The target was a tail assembly chaperone, or possibly one domain of it.

Target sequence: MEIELNINGEIKKFTRTKPLSLADTLLALELQLKQQKRAEKESETAKDLKDNLSDICEFLSKFFDNQFSLKEAYEGLDPKSIATVNRFVEQALGGEDENL

Starting nanobody (VHH), numbered sequentially along the chain: EVQLVESGGGVVQPGGSLRLSCAASGFTLSRATMYWYRQAAGIERELIASIFSAGITLYVDSVKGRFTISRDNSENTMYLQMNSLRAEDTGLYYCAALLSPTEDDGGFLPRSYWGQGTLVTVSS

Structure prediction before any mutation:
């Protein structure tokens, strides 16, 4: 599993090679529960949007063994790559590769 | 257009059973995280059961062992089997879906969609 971040004007590639574990499943469950808890509100604020993006970046940093910080993920992740991060969340929950 | 339609609510005696359905349209249910909520009169909605895209299920303690969440991907429908019903289970039951954005919808963040609810009354 790989992700690219723009860090200080350079595109850096980060790789995860270790097998998925229940620890990764817990990270993904915690993320989705936070996202659903925010979705219980009838309206979203700018703070809610920021917190949602921050939670996604925190998951990504932990999923890649802190090879990069939350701040580096937040500042360096291409918005189009959010779909890739969602795919990692699905894999951590026990999704099959053929489902990706 | 994304829609969720609940059915199967009704009046049942304590100890009885009901099966709720949540029919989904506008998205593939098996690729979403799906939820059941309930709301008793005068209190906020309570999350009671979850089924994640890969099939992992979670329950709150008050329903664990009595309720079973499931889905039928061929019918794009989620279910809640409720057994050993109690008076405190009375309320309006909602299904919800947490959908991740795709390039087509132009959003970045997951968005929740809600059904209108189905009423369950457990009365002696």
């Amino acid at each position: 599993m790989e992700i690219e971040l723009n860090i200080n004007g350079e595109i850096k590639k980060f790789t995860r090679t270790k097998p998925l574990s229940l620890a990764d499943t817990l990270l993904a469950l915690e993320l989705q529960l936070k996202q659903q808890k925010r979705a219980e509100k009838e309206s979203e604020t700018a703070k809610d949007l920021k917190d949602n993006l921050s939670d996604i970046c925190e998951f990504l940093s932990k999923f890649f063994d802190n090879q990069f910080s939350l701040k580096e993920a937040y500042e360096g992740l291409d918005p189009k790559s959010i779909a890739t991060v969602n795919r990692f969340v699905e894999q951590a929950l026990g999704g099959e590769d053929e489902n990706l | 257009e994304v829609q969720l339609v609940e059915s199967g609510g009704g009046v049942v005696q304590p100890g009885g059973s009901l099966r709720l359905s949540c029919a989904a349209s506008g998205f593939t249910l098996s690729r979403a995280t799906m939820y059941w909520y309930r709301q008793a009169a005068g209190i906020e909605r309570e999350l009671i059961a979850s089924i994640f895209s890969a099939g992992i299920t979670l329950y709150v303690d008050s329903v664990k062992g009595r309720f079973t969440i499931s889905r039928d991907n061929s019918e794009n429908t989620m279910y809640l089997q409720m057994n050993s019903l109690r008076a405190e289970d009375t309320g309006l039951y909602y299904c919800a879906a947490l959908l991740s954005p795709t390039e087509d919808d132009g959003g970045f963040l997951p968005r929740s969609y809600w059904g209108q609810g189905t009423l369950v009354t457990v009365s002696s």

All structures and binding changes described here were predicted by a computational model, and none was observed in an experiment.

The first mutant carried L109E, which replaced a hydrophobic side chain in the binder's CDR3 with an acidic one. The starting design, which served as the current lead, could not be placed reliably on the target, so the partners of Leu109 were unknown. For L109E, the prediction was weaker binding than the current lead. The mutant had no dependable placement either, leaving no contacts to explain the result, and the leucine was kept.

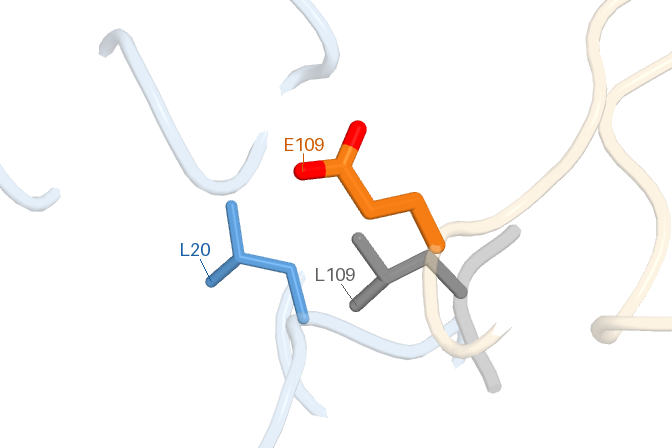
Close-up of L109E near the target's Leu20, with the old binder overlaid on the mutant, the old side chain in gray, the new one in orange and the target in blue. These views use one predicted model apiece and draw its polar contacts as dashes; the description keeps to bonds found in a majority of the models.

L58V shortened the binder's Leu58, a CDR2 residue with no assignable target contacts, by one carbon. Introducing L58V was predicted to lower binding to the target. The position of the binder remained uncertain. Valine is hydrophobic like leucine but branches closer to the backbone and has less reach, though whether either difference mattered could not be determined.

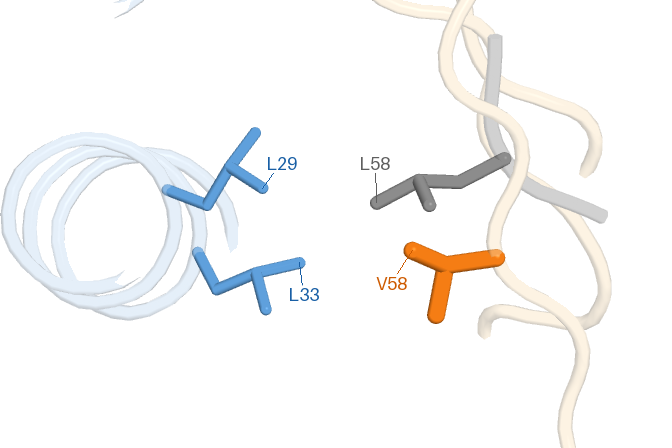
Close-up of L58V with the target's Leu29 and Leu33.

Y35E exchanged the aromatic ring of the binder's Tyr35, in CDR1, for a flexible, negatively charged side chain. What the tyrosine touched in the current lead was unresolved. Following Y35E, the modelled complex showed impaired binding. Glu35 had no trustworthy contacts, so the cost of losing the ring could not be separated from that of adding a charge.

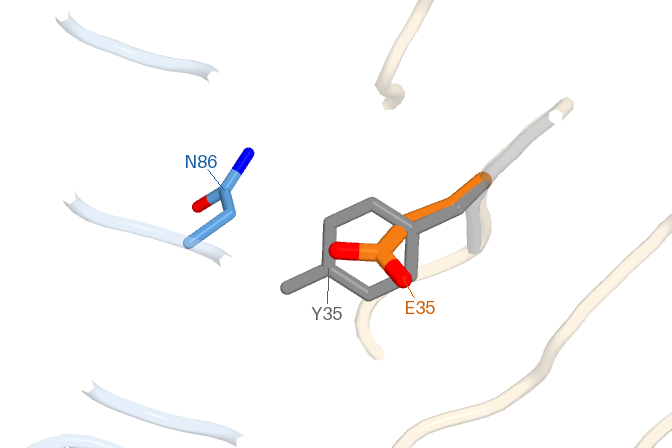
Y35E and the target's Asn86, with the old binder superimposed on the mutant.

L98T put a small, polar threonine in place of the binder's Leu98, a CDR3 residue whose partners were likewise undefined. With this change, computed binding weakened relative to the current lead. The mutant did not settle into a reliable arrangement with the target and gave no structural reason for the loss. Leu98 stayed.

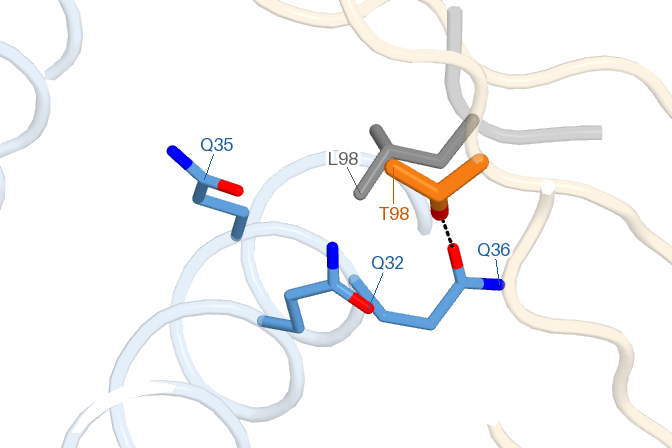
The L98T change, shown with the target's Gln32, Gln35 and Gln36.

F52D replaced the binder's Phe52, in CDR2, with aspartate, trading a large nonpolar ring for a short acid. The ring had no established contacts in the current lead. Introducing F52D was expected to lower binding to the target. A loss of hydrophobic surface was one possible cause, but the complex was too uncertain to support that inference.

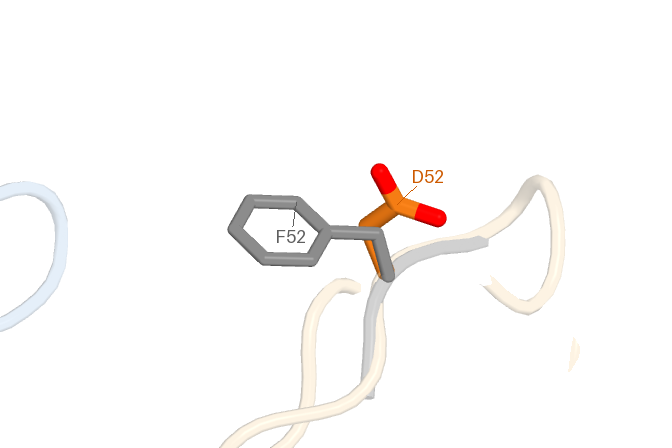
F52D, with the old binder overlaid on the mutant and no target residue near enough to be drawn.

P110L changed the binder's Pro110, in CDR3, to leucine, lifting the restraint that a proline ring places on the backbone. No target partner could be assigned to the proline. Following P110L, the complex showed poorer predicted binding. The binder still lacked a well-defined position, so it was unclear whether loop shape or side-chain fit was responsible.

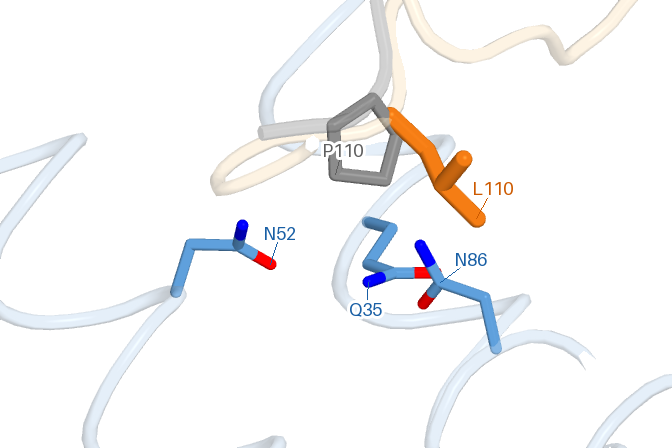
Close-up of P110L with the target's Gln35, Asn52 and Asn86.

Y35N returned to the binder's Tyr35, whose contacts were still unknown, and substituted a small neutral amide. For Y35N, predicted binding was about the same as that of the current lead. No dependable contacts emerged. Set beside Y35E, the result suggested that this poorly placed design tolerated losing the ring better than it tolerated a glutamate. The change was not carried forward, and the starting design remained the current lead.

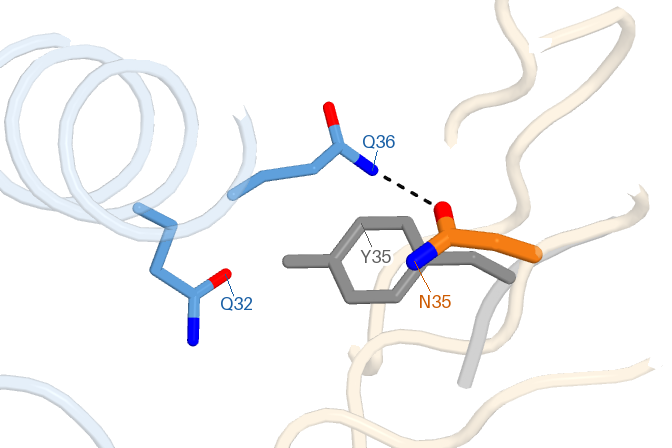
The Y35N change, shown with the target's Gln32 and Gln36.

S112L replaced the small, polar Ser112 in the binder's CDR3 with leucine. As elsewhere in the starting design, the serine had no identifiable partners. Introducing S112L was predicted to raise binding to the target. The binder now took up a defined position, with Leu112 resting against the target's Ala39 and Glu40 on a helix. The methyl group of alanine and the hydrocarbon stem of glutamate both offer nonpolar surface, which leucine could probably cover better than serine. This mutant became the current lead.

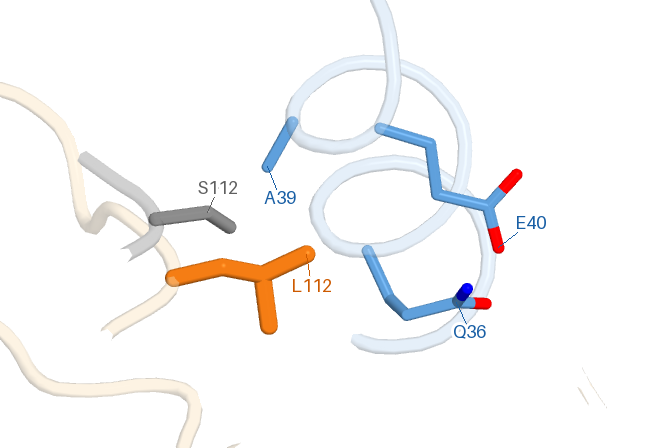
S112L alongside the target's Gln36, Ala39 and Glu40.

S100Q lengthened the binder's Ser100, in CDR3, to glutamine. In the current lead, the serine lay against the target's Asn86. Following S100Q, the modelled complex showed improved binding. Gln100 kept the contact with Asn86 and added a hydrogen bond to the target's Gln35. The binder also shifted, bringing its Leu98 against the target's Gln35 and its Leu109 against the target's Glu44. The longer side chain probably reached a polar partner that serine could not, although some of the gain may have come from the shift. S100Q joined S112L in the current lead.

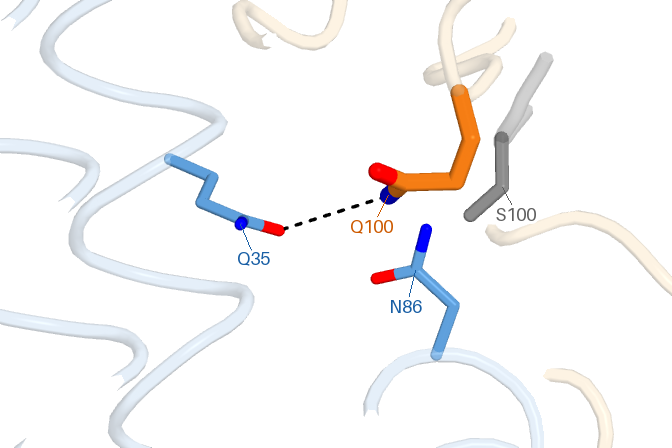
Close-up of S100Q with the target's Gln35 and Asn86.

L109H placed a histidine at the binder's Leu109, which in the current lead nestled among the target's Glu44, Asp48, Leu49 and Asn52. For L109H, the computed result was weaker binding than the current lead. His109 formed a hydrogen bond to Glu44 and still touched Leu49 and Asn52, but it no longer met Asp48. The binder's Gln100 also moved its hydrogen bond from the target's Gln35 to Asn86. The new bonds apparently did not make up for the leucine's packing and the link to Gln35, and the change was dropped.

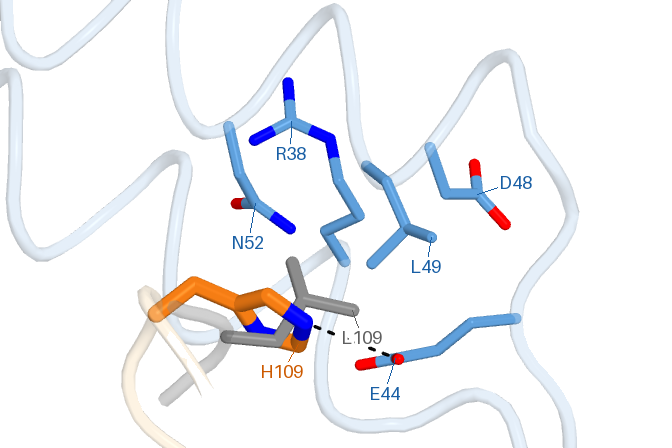
The L109H change, shown with the target's Arg38, Glu44, Asp48, Leu49 and Asn52.

F108P put a proline at the binder's Phe108, in CDR3. The phenylalanine leaned on the target's Leu49, and its backbone made a hydrogen bond to the target's Asn52. Introducing F108P lowered predicted binding to the target. Pro108 still contacted Leu49, but the hydrogen bond was gone. Proline has no backbone amide hydrogen to donate and also restricts the shape of a loop, and either property could have cost this bond and contributed to the decline.

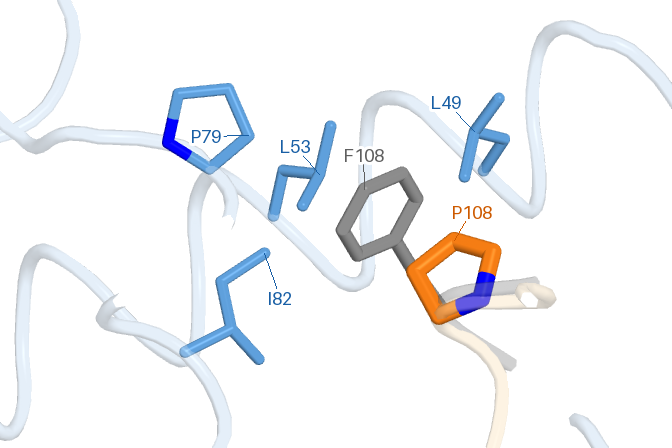
F108P alongside the target's Leu49, Leu53, Pro79 and Ile82.

L112A trimmed the binder's Leu112, which lay across the target's Ala39 and Glu40, to a methyl group. Following L112A, the modelled complex showed severely impaired binding. Ala112 reached only Ala39, and the salt bridge between the binder's Arg31 and the target's Glu90 was lost as well. Since both serine and alanine fared worse than leucine, the position appeared to need nonpolar bulk. The loss of a CDR1 contact after a CDR3 change suggested that Leu112 also helped to hold the whole binder in place.

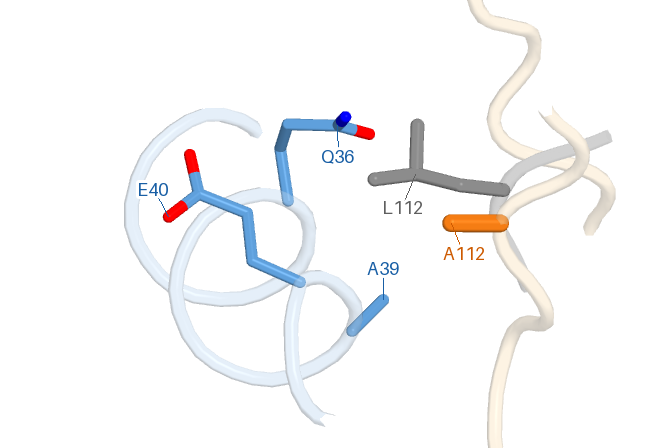
Close-up of L112A with the target's Gln36, Ala39 and Glu40.

L58I swapped the binder's Leu58, which only grazed the target's Leu33, for its isomer isoleucine. With L58I, predicted binding was essentially unchanged relative to the current lead. Ile58 made no consistent contact with the target, so the light touch on Leu33 was probably worth little. That did not explain the earlier loss with the smaller valine, which had been tried in a design without a reliable placement. Leu58 was retained.

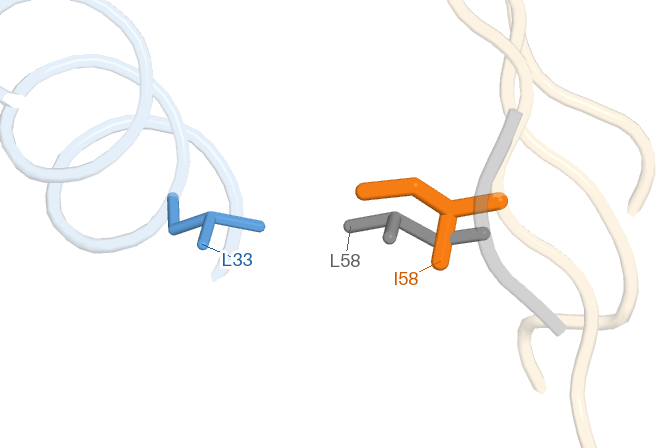
The L58I change, shown with the target's Leu33.

L109G removed the side chain of the binder's Leu109 from its place among the target's Glu44, Asp48, Leu49 and Asn52. Introducing L109G was expected to reduce binding to the target. Gly109 made only a glancing contact with Asn52. Elsewhere, the binder's Arg31 lost its salt bridge to the target's Glu90, and the binder's Ala54 and Leu98 lost their packing against the target's Leu93 and Gln35, respectively. Glycine probably left the site unfilled and loosened the loop. With glutamate and histidine also ranking below leucine, the position seemed to suit an aliphatic side chain despite its largely polar surroundings.

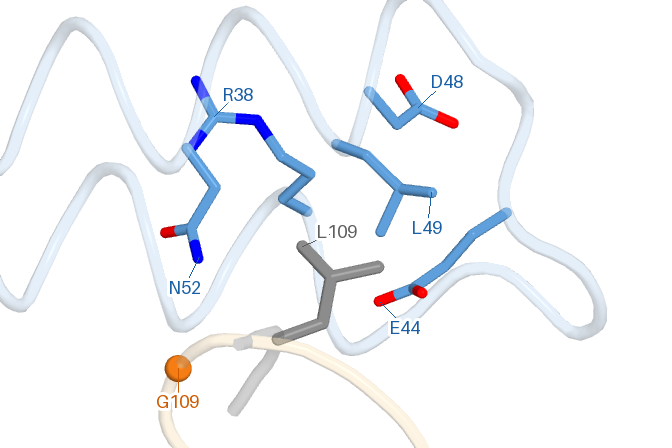
L109G alongside the target's Arg38, Glu44, Asp48, Leu49 and Asn52.

Q100F substituted phenylalanine for the binder's Gln100, which hydrogen-bonded to the target's Gln35 and rested on its Asn86. Following Q100F, the complex showed weaker computed binding. Phe100 kept the contact with Asn86, but its ring had no polar group with which to replace the bond to Gln35. Serine had lacked the same bond, so the advantage of glutamine probably lay in combining reach with a hydrogen-bonding tip. Size alone did not appear to be enough.

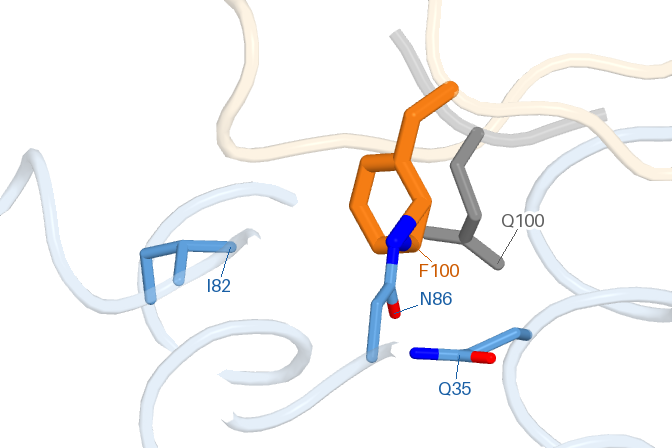
Close-up of Q100F with the target's Gln35, Ile82 and Asn86.

L98F enlarged the binder's Leu98, which sat against the target's Gln35 and Gln36, to phenylalanine. For L98F, the prediction was weakened binding relative to the current lead. Phe98 kept those partners and also reached the target's Gln32. However, the binder's Arg31 lost its salt bridge to the target's Glu90, the binder's Ala54 stopped packing against the target's Leu93, and the binder's Gln100 switched its hydrogen bond from the target's Gln35 to Asn86. The ring may have gained local contact by displacing the rest of the interface. Threonine had also done worse here, consistent with a preference for a medium-sized nonpolar residue.

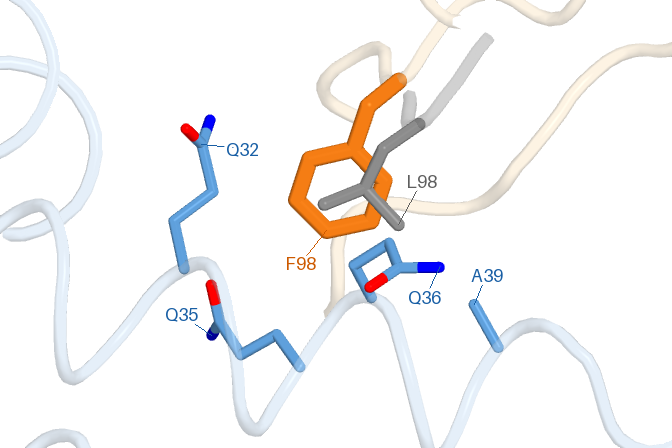
The L98F change, shown with the target's Gln32, Gln35, Gln36 and Ala39.

A54G removed the methyl group from the binder's Ala54, in CDR2. The alanine touched the target's Leu93, and their backbones shared a hydrogen bond. Introducing A54G was predicted to strengthen binding to the target. Gly54 lost that hydrogen bond and only brushed the target's Leu93, Gly94 and Gly95, where a helix gives way to a loop, but the binder's Phe52 now pressed against Leu93. The smaller, more flexible glycine may have let CDR2 settle so that the ring could meet the leucine, a hydrophobic contact that plausibly outweighed what was given up. The change was carried forward.

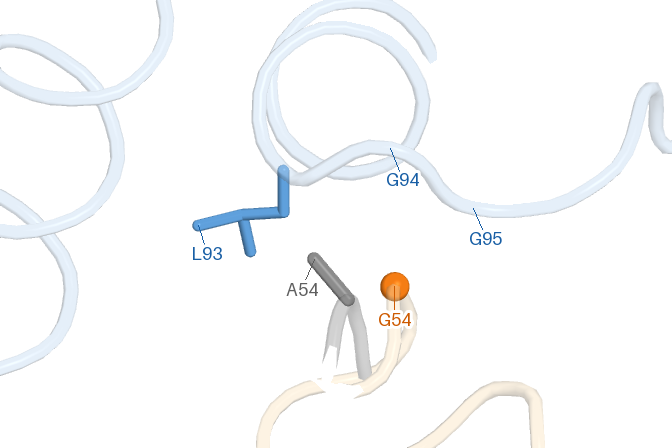
A54G alongside the target's Leu93, Gly94 and Gly95.

The best design overall combined S112L, S100Q and A54G. It ranked far above the starting design in predicted binding, and its interface was modelled with moderate confidence.

Final sequence: EVQLVESGGGVVQPGGSLRLSCAASGFTLSRATMYWYRQAAGIERELIASIFSGGITLYVDSVKGRFTISRDNSENTMYLQMNSLRAEDTGLYYCAALLQPTEDDGGFLPRLYWGQGTLVTVSS

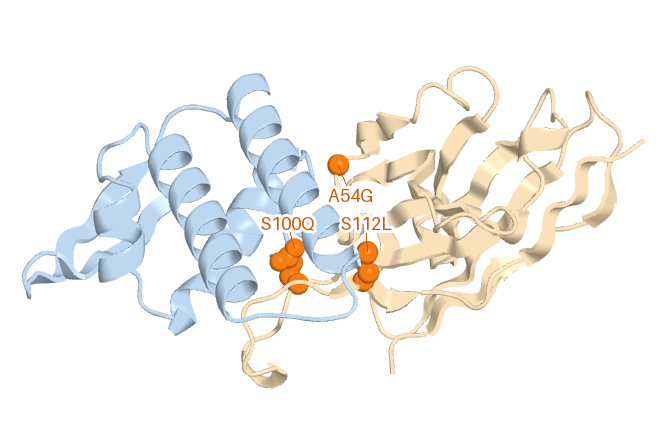
The whole final complex, with the target in pale blue, the binder in pale orange and the side chains that differ from the start as orange spheres.

For this target, the predictions favored a binder whose CDR3 laid medium-sized aliphatic side chains against a mostly helical, rather polar surface. The binder's Leu112 covered the target's Ala39 and Glu40, Leu109 fitted among Glu44, Asp48, Leu49 and Asn52, and Leu98 lay on Gln35 and Gln36. At binder position 100 they favored a polar side chain long enough to hydrogen-bond to the target's Gln35, which the binder's Pro110 also touched. In CDR2 they favored glycine at position 54, with the ring of Phe52 against the target's Leu29, Gln32 and Leu93.

The rest of the modelled interface was largely polar. The binder's Arg31 formed a salt bridge with the target's Glu90, its Thr33 hydrogen-bonded to Gln32, and its framework Tyr37 hydrogen-bonded to Gln36 and Glu40, although none of these binder positions was varied. The binder's Tyr35 also lay against the target's Gln36.

The predictions disfavored small residues at binder positions 109 and 112, polar or charged replacements for Leu98, Leu109 and Phe52, and phenylalanine at 98 or 100. They also went against glutamate at 35, valine at 58, adding a proline at 108 and removing the one at 110. An extra local contact was not favored when it came at the expense of the binder's existing links to the target's Gln35 or Glu90.